Target, a winged helix-turn-helix domain-containing protein from Bacteroidota, possibly one domain of it: MKDEIGINAGLIWQHINLKGECSLKTLKKELKLNDAKTNLALGWLTREGKIGSFEKEGEQIYFLIF

Starting binder, a minibinder of 86 residues: SREVERLFRELEATARGSEDVELQFQRTLAQLVAALTPREPSRMMEFLARGREERRAALRRAADSGDYDPLRRFLERIRKLYAELQ

Predicted complex (target, then binder):
């Protein structure tokens, strides 16, 4: 569980870095991750202070905090 | 290069005043890093990492007291580094 969350967090971090910012829908689609895995990894990144988010048109948009 | 210049201008606009400077600055900085990554990822990333605490303090100062000078000074350093890398 922890190892998988960390691996997925790394993949998500790299993908957001590539895009500049990225919606939850795009992350799930492009990384082929389900809701549970995606949200656990996003929670991990949020806990570490590595990402921020805001709402736009009903969607959560994530960006890296440098 | 036109996208990078636009992003620099957007960052500079947030450092002159913004309703949510922490959100807007961090968002725009992330986009700038993404735009710079194909060219000079390690030097810019190293500079940003070394300046993380100074930048956080500058953003807090802007958000809490309206003092944008530290944030503007940090941006001038980023711009100078970018110009040197060209």

The site centres on the target's greasy strand residues Phe54, Phe63 and Leu64, and on Phe66, the last residue of the chain shown. Glu21, in a loop, adds a negative charge. In the starting design, helix 2 of the binder lays Leu23, Gln26, Arg27, Ala30 and Val33 against this patch, and Arg27 also forms a salt bridge with Glu21. Helix 3 contributes Met45, which touches Phe66, and Arg55, which hydrogen-bonds to that residue's backbone.

Structures and outcomes here are computed, not measured: each change in binding reflects how a structure prediction model rates that variant's interface. Whether any of these designs really binds is unknown. Each candidate is compared with the reference, the best design so far, which at first is the starting binder.

## Candidate 1: Gln26 and Pro41

This candidate carries two edits, aspartate in place of Gln26 and lysine in place of Pro41. Gln26, on helix 2, rests against the target's Phe63. Pro41, on helix 3, has no steady contact with the target.

Following these two edits, how does the binder compare with the reference in its binding to the target?

Prediction: It binds far better than the reference.

Asp26 still touches Phe63, while Lys41 hydrogen-bonds to the backbone of the target's Asn17. Met45 now reaches Trp13 and Asn17, and Leu48 meets Phe66, though Ala30 loses Leu64 and Phe66. The new contacts on helix 3 probably help, but the edits came together and neither can take the credit. Both are carried forward.

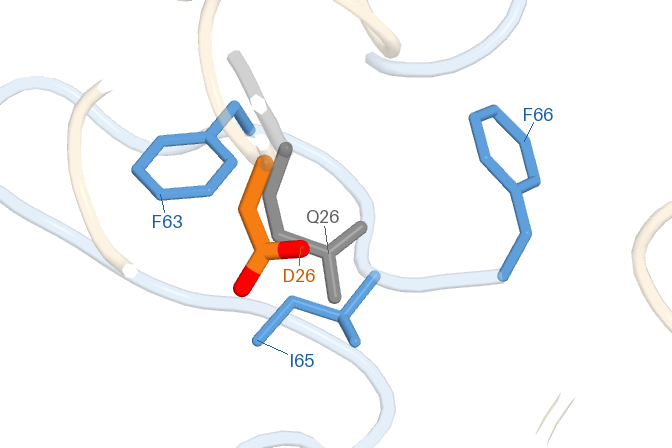
Aspartate in place of Gln26, with the old side chain gray, the new one orange and the target's Phe63, Ile65 and Phe66 blue. In every panel, a dashed line is a polar contact in that particular model; a bond that most other predictions lack is treated as absent in the text.

## Candidate 2: Val33

The edit is isoleucine in place of Val33, on helix 2. Valine sits against the target's Phe66, and isoleucine is a slightly larger side chain of the same greasy kind.

What verdict would you give isoleucine in place of Val33 for binding the target?

Prediction: Unfavourable; binding goes down.

Ile33 makes the same contact with Phe66 that valine made, so the contacts do not explain the drop. The reference keeps Val33.

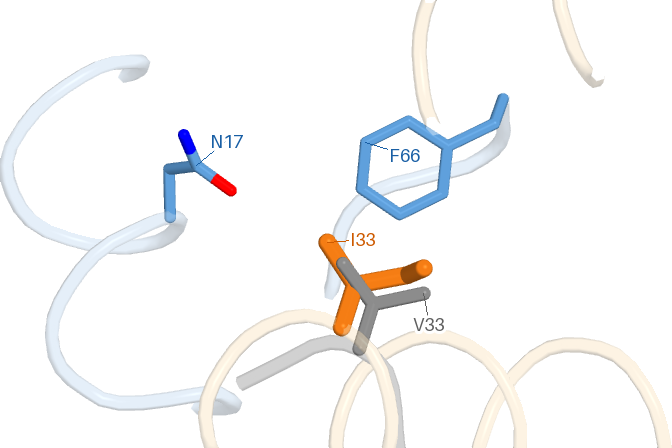
Isoleucine in place of Val33, with the target's Asn17 and Phe66.

## Candidate 3: Lys41 and Arg56

Two edits on helix 3 come together: arginine in place of Lys41, and glycine in place of Arg56. Lys41 hydrogen-bonds to the backbone of the target's Asn17; Arg56 has only a slight contact with Ile65.

Can I order this pair of edits without worrying about losing binding?

Prediction: No, binding likely drops.

Arg41 keeps the positive charge but only grazes Asn17 and Leu18, and Gly56 touches nothing steadily. Elsewhere, Asp26 loses Phe63 and Arg52 loses a hydrogen bond to the backbone of Ile65. The lost hydrogen bonds may account for the drop, though the pair does not show which edit matters more. The reference is unchanged.

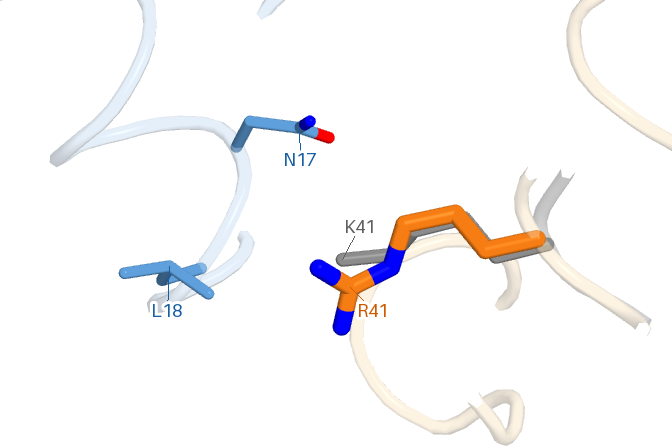
Arginine in place of Lys41, with the target's Asn17 and Leu18.

## Candidate 4: Arg27

The edit is methionine in place of Arg27, on helix 2. The arginine forms a salt bridge with the target's Glu21 and lies against Phe54 and Phe63. It also sits near the target's Lys56, which has the same charge.

Could you possibly give me your verdict on methionine in place of Arg27: a help, a hindrance, or neither for binding the target?

Prediction: A hindrance.

Met27 still covers Phe54 and Phe63, but the salt bridge is gone. Leu29 gains Phe66, while Asp26 loses Phe63 and Arg52 loses its hydrogen bond to the backbone of Ile65. An uncharged side chain cannot pair with Glu21, and that loss probably outweighs the relief from Lys56. Arg27 stays in the reference.

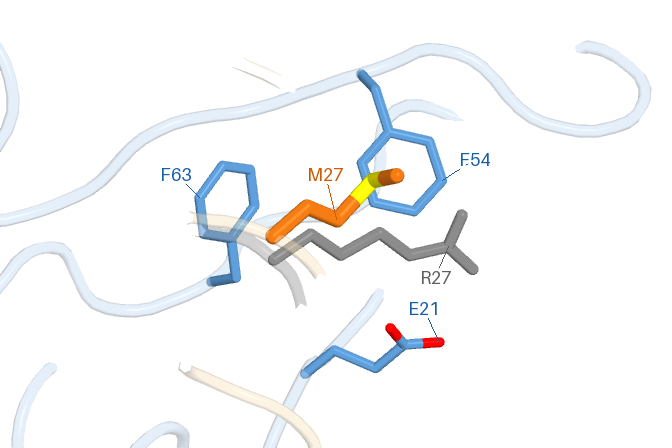
Methionine in place of Arg27, with the target's Glu21, Phe54 and Phe63.

## Candidate 5: Asp26 to tryptophan

The edit is tryptophan in place of Asp26, on helix 2. The aspartate touches the target's Phe63; the replacement is large and aromatic.

What's the verdict on tryptophan in place of Asp26?

Prediction: Neutral. Binding is about unchanged.

Trp26 spreads over Phe63, Ile65 and Phe66, and Leu29 also gains Phe66. Against that, Met45 loses Asn17 and Arg52 loses a hydrogen bond to the backbone of Phe66. The gains and losses may simply offset each other. With no clear advantage, the edit is not carried forward.

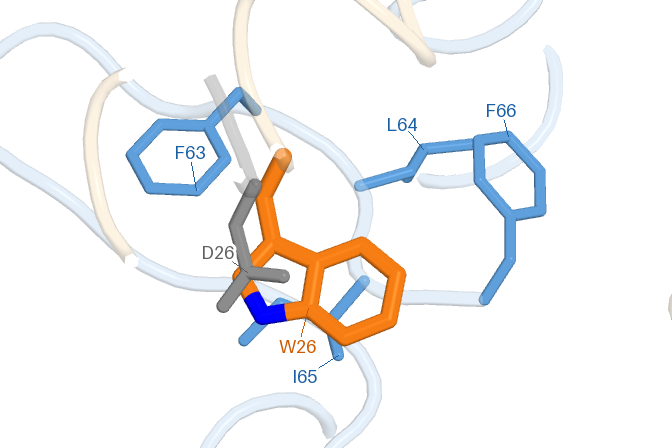
Tryptophan in place of Asp26, with the target's Phe63, Leu64, Ile65 and Phe66.

## Candidate 6: Asp26 and Lys41

This candidate pairs glutamine in place of Asp26 with arginine in place of Lys41. In the reference, Asp26 touches the target's Phe63 and Lys41 hydrogen-bonds to the backbone of Asn17.

Would this double variant bind the target weaker than the reference, or stronger?

Prediction: Much weaker, most likely.

The model no longer settles on a trustworthy placement for the binder, so there are no new contacts to read and they cannot explain the result. The two edits also cannot be told apart here. The reference keeps Asp26 and Lys41.

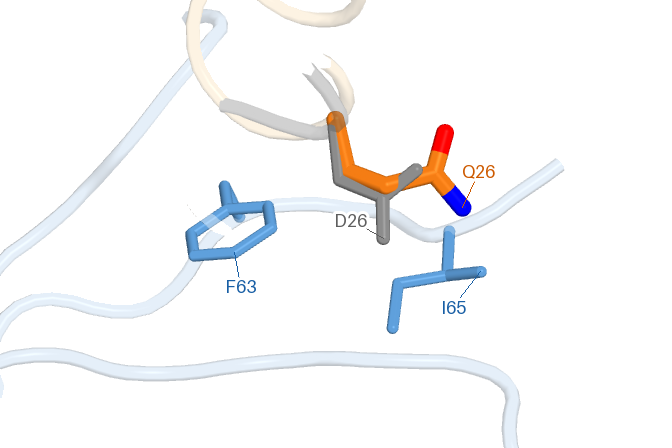
Glutamine in place of Asp26, the variant laid onto the earlier design's pose, with the target's Phe63 and Ile65.

## Candidate 7: Asp26 and Arg27

Two neighbours on helix 2 change: alanine in place of Asp26 and glycine in place of Arg27. Asp26 touches the target's Phe63. Arg27 has its salt bridge with Glu21 and its contacts with Phe54 and Phe63, as well as Lys56 nearby.

Following these two edits, how does the binder compare with the reference in its binding to the target?

Prediction: It binds far worse than the reference.

Again the predicted placement is too uncertain for its contacts to be read. Glycine has neither the charge to pair with Glu21 nor a side chain to cover the phenylalanines, which likely contributes, but the share owed to alanine is unknown. Neither edit is kept.

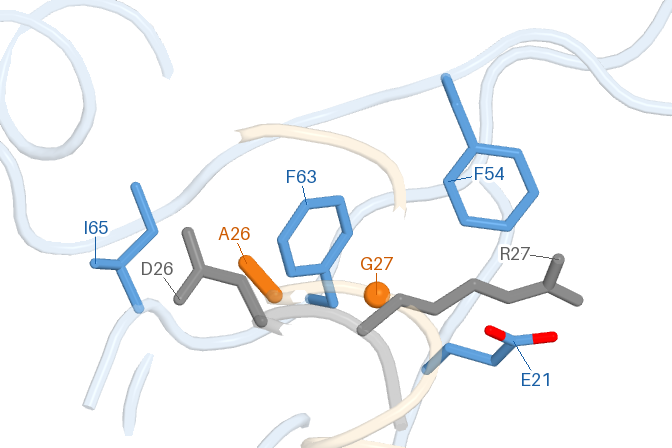
Alanine in place of Asp26 and glycine in place of Arg27, with the target's Glu21, Phe54, Phe63 and Ile65.

## Candidate 8: Ala30 and Lys41

The edits are leucine in place of Ala30, on helix 2, and leucine in place of Lys41, on helix 3. Ala30 lies against the target's Phe63, and Lys41 hydrogen-bonds to the backbone of Asn17.

What verdict would you give this pair of leucines for binding the target?

Prediction: Strongly unfavourable; binding goes well down.

No reliable arrangement of the complex emerges, so the new contacts are unknown. A leucine side chain cannot form the hydrogen bond that Lys41 makes, which may be part of the cause; the added bulk at position 30 cannot be judged separately. Ala30 and Lys41 remain.

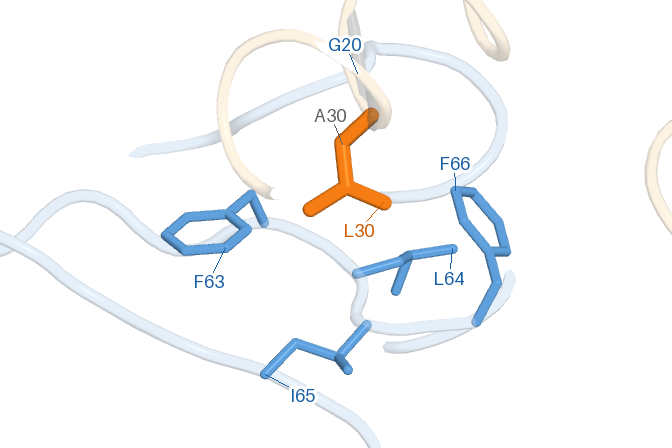
Leucine in place of Ala30, the variant laid onto the earlier design's pose, with the target's Gly20, Phe63, Leu64, Ile65 and Phe66.

## Candidate 9: Asp26 and Arg56

Two aromatic edits arrive together: phenylalanine in place of Asp26 and tyrosine in place of Arg56. Asp26 touches the target's Phe63, and Arg56 makes a faint contact with Ile65.

Can I order this pair of edits without worrying about losing binding?

Prediction: No, binding likely drops, and by a lot.

Phe26 covers Phe63 and Ile65, and Tyr56 also meets Ile65. Yet Lys41 loses its hydrogen bond to the backbone of Asn17, Met45 loses Asn17, and Arg52 loses a hydrogen bond to the backbone of Gly49. The added greasy contact probably does not repay those polar losses. The edits remain unseparated, and the reference stands.

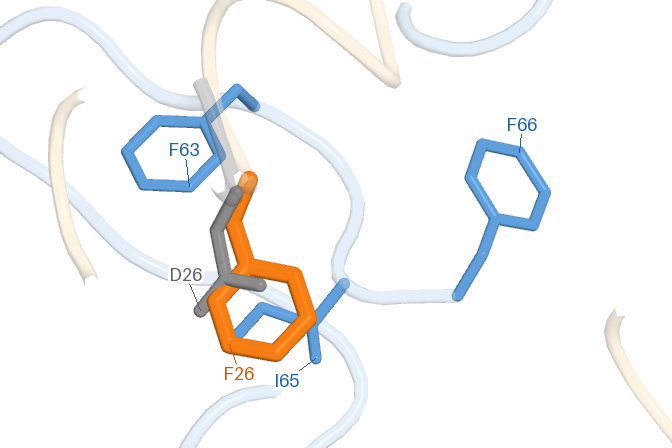
Phenylalanine in place of Asp26, with the target's Phe63, Ile65 and Phe66.

## Candidate 10: Met45 and Arg55

Both edits are on helix 3: glutamine in place of Met45 and lysine in place of Arg55. Met45 touches the target's Trp13, Asn17 and Phe66, while Arg55 hydrogen-bonds to the backbone of Phe66.

Could you possibly give me your verdict on this pair of edits: a help, a hindrance, or neither for binding the target?

Prediction: Neither, really.

Gln45 hydrogen-bonds to Asn17 and still touches Phe66, but no longer reaches Trp13. Lys55 keeps the hydrogen bond to the backbone of Phe66. Asp26 loses Phe63, and Arg52 loses both its side-chain contact and a backbone hydrogen bond with Phe66. The new polar contact may offset some losses, but the edits are not isolated. The reference keeps Met45 and Arg55.

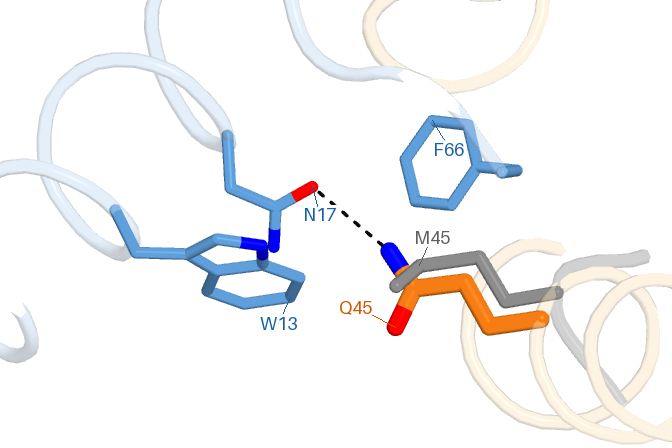
Glutamine in place of Met45, with the target's Trp13, Asn17 and Phe66.

## Candidate 11: Asp26 to tyrosine

The single edit is tyrosine in place of Asp26, the helix 2 residue that touches the target's Phe63.

What's the verdict on tyrosine in place of Asp26?

Prediction: Unfavourable, with much weaker binding.

Tyr26 touches Phe63 and Ile65, and Leu29 gains Phe66. Meanwhile Lys41 loses its hydrogen bond to the backbone of Asn17, Met45 loses Asn17, and Arg52 loses a hydrogen bond to the backbone of Gly49. As with phenylalanine, extra aromatic contact seems a poor trade for the lost polar ones; tryptophan, which fared evenly, left the Lys41 bond in place. Asp26 stays.

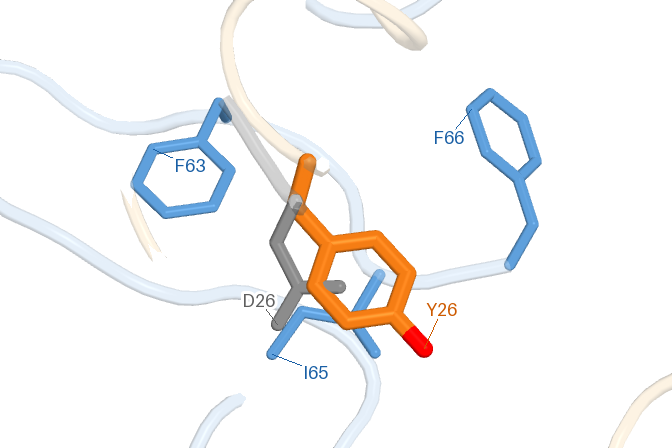
Tyrosine in place of Asp26, with the target's Phe63, Ile65 and Phe66.

## Candidate 12: Arg52

The edit is valine in place of Arg52, on helix 3. The arginine hydrogen-bonds to the backbone of the target's Gly49, Ile65 and Phe66, and its side chain also lies against Phe66.

Would the variant with valine in place of Arg52 bind the target weaker than the reference, or stronger?

Prediction: Weaker, most likely.

Val52 has only a marginal contact with Phe66, and Met45 loses Asn17. Valine's side chain cannot hydrogen-bond, so losing all three backbone links is the likely reason. Arg52 is retained.

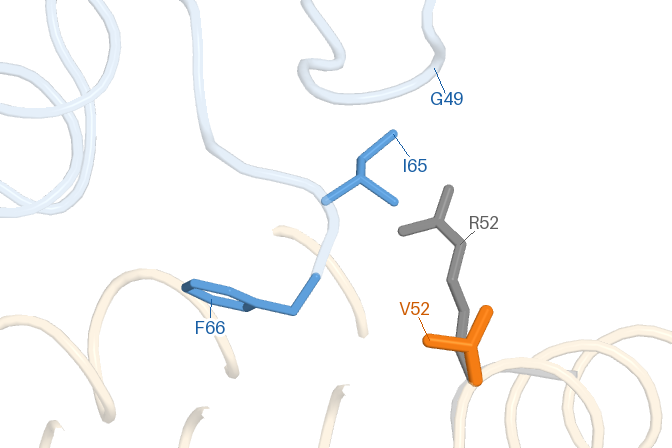
Valine in place of Arg52, with the target's Gly49, Ile65 and Phe66.

## Candidate 13: Gln31

The edit is arginine in place of Gln31, on helix 2. The glutamine is only lightly in contact with the target's Glu21.

Following arginine in place of Gln31, how does the binder compare with the reference in its binding to the target?

Prediction: It binds better than the reference.

Arg31's contact with Glu21 remains light, and Leu29 gains Phe66. A positive charge near the negative Glu21 is a plausible source of the gain, though the contact itself is weak evidence. The edit is carried forward, so the reference now has Arg31.

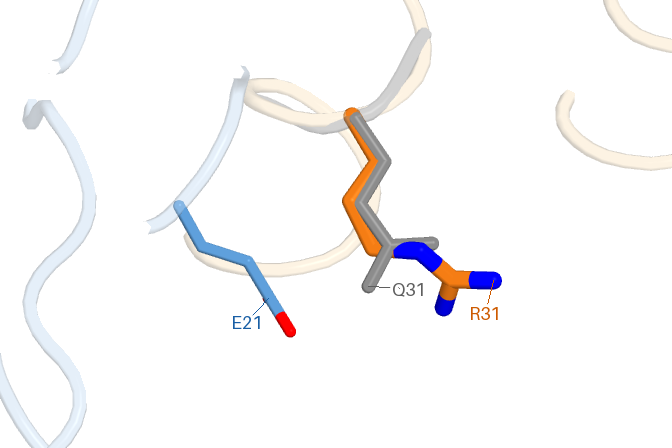
Arginine in place of Gln31, with the target's Glu21.

## Candidate 14: Leu29

The edit is tyrosine in place of Leu29, on helix 2. In the new reference, the leucine sits against the target's Phe66.

What verdict would you give tyrosine in place of Leu29 for binding the target?

Prediction: Strongly unfavourable; binding goes well down.

Tyr29 has little hold on Phe66, although Ala30 gains contact there. Asp26 loses Ile65, Lys41 loses its hydrogen bond to the backbone of Asn17, and Met45 loses Trp13. The bulkier side chain may fit poorly here, disturbing contacts on both helices. Leu29 stays.

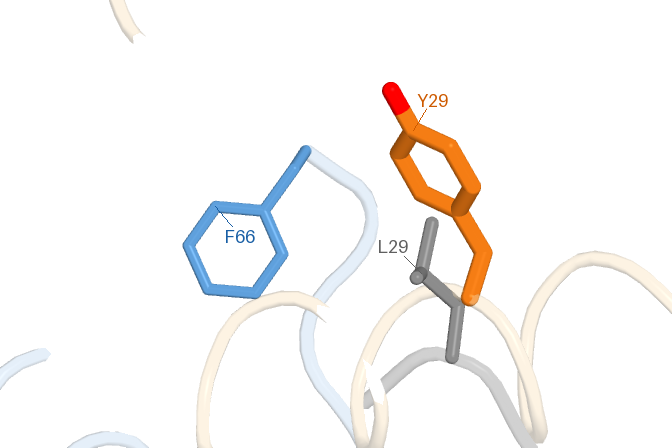
Tyrosine in place of Leu29, with the target's Phe66.

## Candidate 15: Ala34

The edit is asparagine in place of Ala34, on helix 2. The alanine lies at the edge of the target's Asn17, Leu18, Lys19 and Gly20, with only light contact.

Can I order asparagine in place of Ala34 without worrying about losing binding?

Prediction: Yes, binding should improve.

Asn34's contacts are still light, now with Ile16, Asn17, Lys19, Gly20 and Phe66. Lys41 gains a hydrogen bond to Asn17 itself. Leu29 and Arg52 lose side-chain contact with Phe66, and Met45 loses Asn17. A polar side chain probably suits this partly polar edge better than alanine. The edit is carried forward alongside Asp26, Lys41 and Arg31.

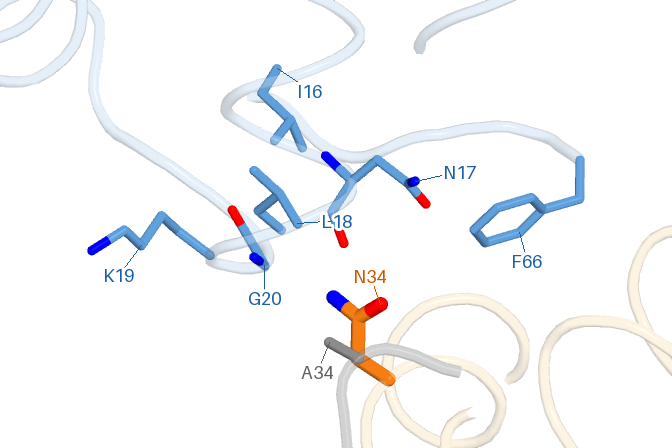
Asparagine in place of Ala34, with the target's Ile16, Asn17, Leu18, Lys19, Gly20 and Phe66.

## Candidate 16: Arg55

The edit is tryptophan in place of Arg55, on helix 3. The arginine hydrogen-bonds to the backbone of the target's Phe66.

Could you possibly give me your verdict on tryptophan in place of Arg55: a help, a hindrance, or neither for binding the target?

Prediction: A hindrance.

Trp55 lies against Phe66, and Arg52 gains side-chain contact there too, but the hydrogen bond from position 55 is gone and Arg52 loses its own to the backbone of Ile65. Aromatic contact apparently does not make up for the lost hydrogen bonds. Arg55 stays.

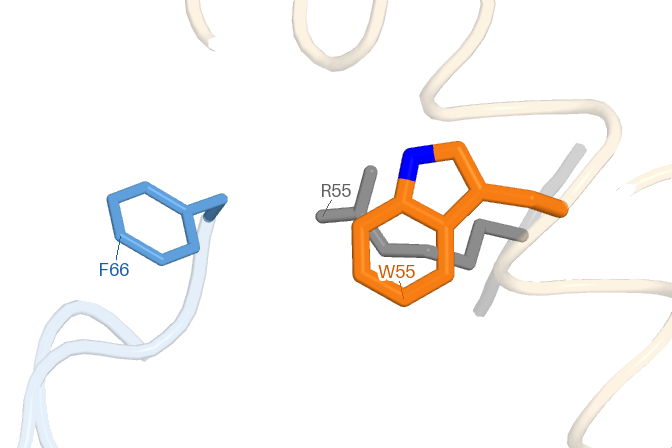
Tryptophan in place of Arg55, with the target's Phe66.

## Candidate 17: Asp26 to glutamine

The edit is glutamine in place of Asp26, on helix 2. The aspartate now touches the target's Phe63 and Ile65. Glutamine was the starting residue here.

What's the verdict on glutamine in place of Asp26?

Prediction: Neutral. Binding is about unchanged.

Gln26 keeps Ile65 but loses Phe63. Ala30 trades Phe63 for Phe66, Lys41 gains Phe66, and Arg52 loses hydrogen bonds to the backbones of Gly49 and Ile65. These shifts may roughly cancel. The reference keeps Asp26.

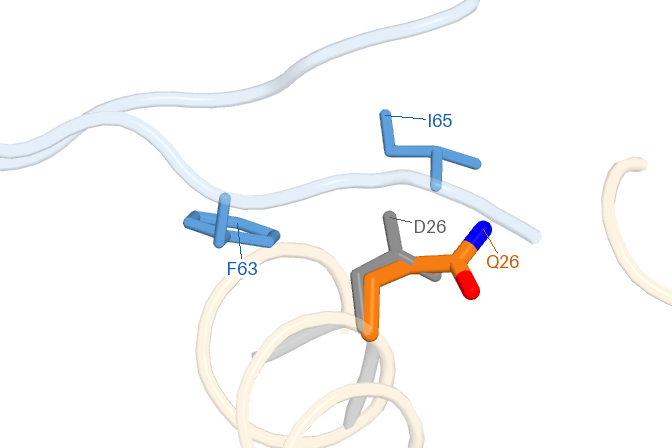
Glutamine in place of Asp26, with the target's Phe63 and Ile65.

## The final design

The best design overall is the reference from candidate 15, with Asp26, Arg31, Asn34 and Lys41, and it is predicted to bind far better than the start: SREVERLFRELEATARGSEDVELQFDRTLARLVNALTPREKSRMMEFLARGREERRAALRRAADSGDYDPLRRFLERIRKLYAELQ

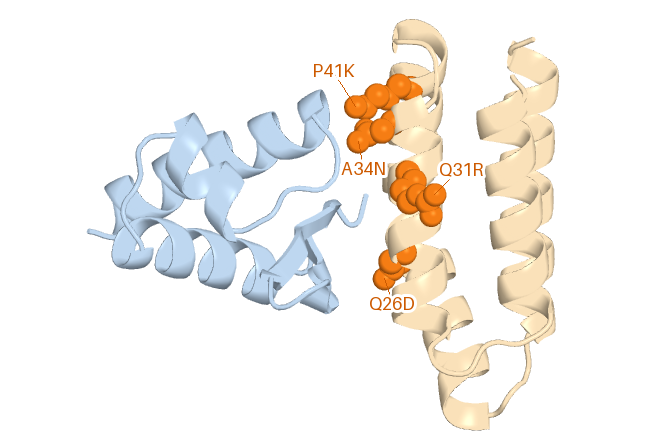
The whole final complex, target pale blue and binder pale orange, with the side chains that differ from the start as orange spheres.

## What this target wants from a binder

The predictions favor a greasy face on helix 2 bordered by positive charge. Leu23, Ala30 and Val33 cover Phe54, Phe63 and Phe66, and even modest changes here look risky: isoleucine at 33 and tyrosine at 29 both lose ground. Arg27 should stay positive to pair with Glu21, and arginine at 31 adds to predicted binding nearby. At 34, a small polar side chain does better than alanine.

On helix 3, the predictions favor side chains that hydrogen-bond to the target's backbone: Lys41 to Asn17, Arg52 to Gly49, Ile65 and Phe66, and Arg55 to Phe66. Valine at 52 and tryptophan at 55 each weaken predicted binding. Lysine at 55 and glutamine at 45 look tolerable, though they were only tried together. Arginine or leucine at 41 appears only in losing pairs, so the case for lysine is suggestive rather than isolated.

Position 26 is best left polar. Aspartate and glutamine come out about even in the later design, which hints that Lys41 mattered more in the first gain, without proving it. Tryptophan is tolerated there, but tyrosine is much worse, as is phenylalanine in its pair. The broad caution is against buying aromatic contact at the cost of hydrogen bonds and charge pairing.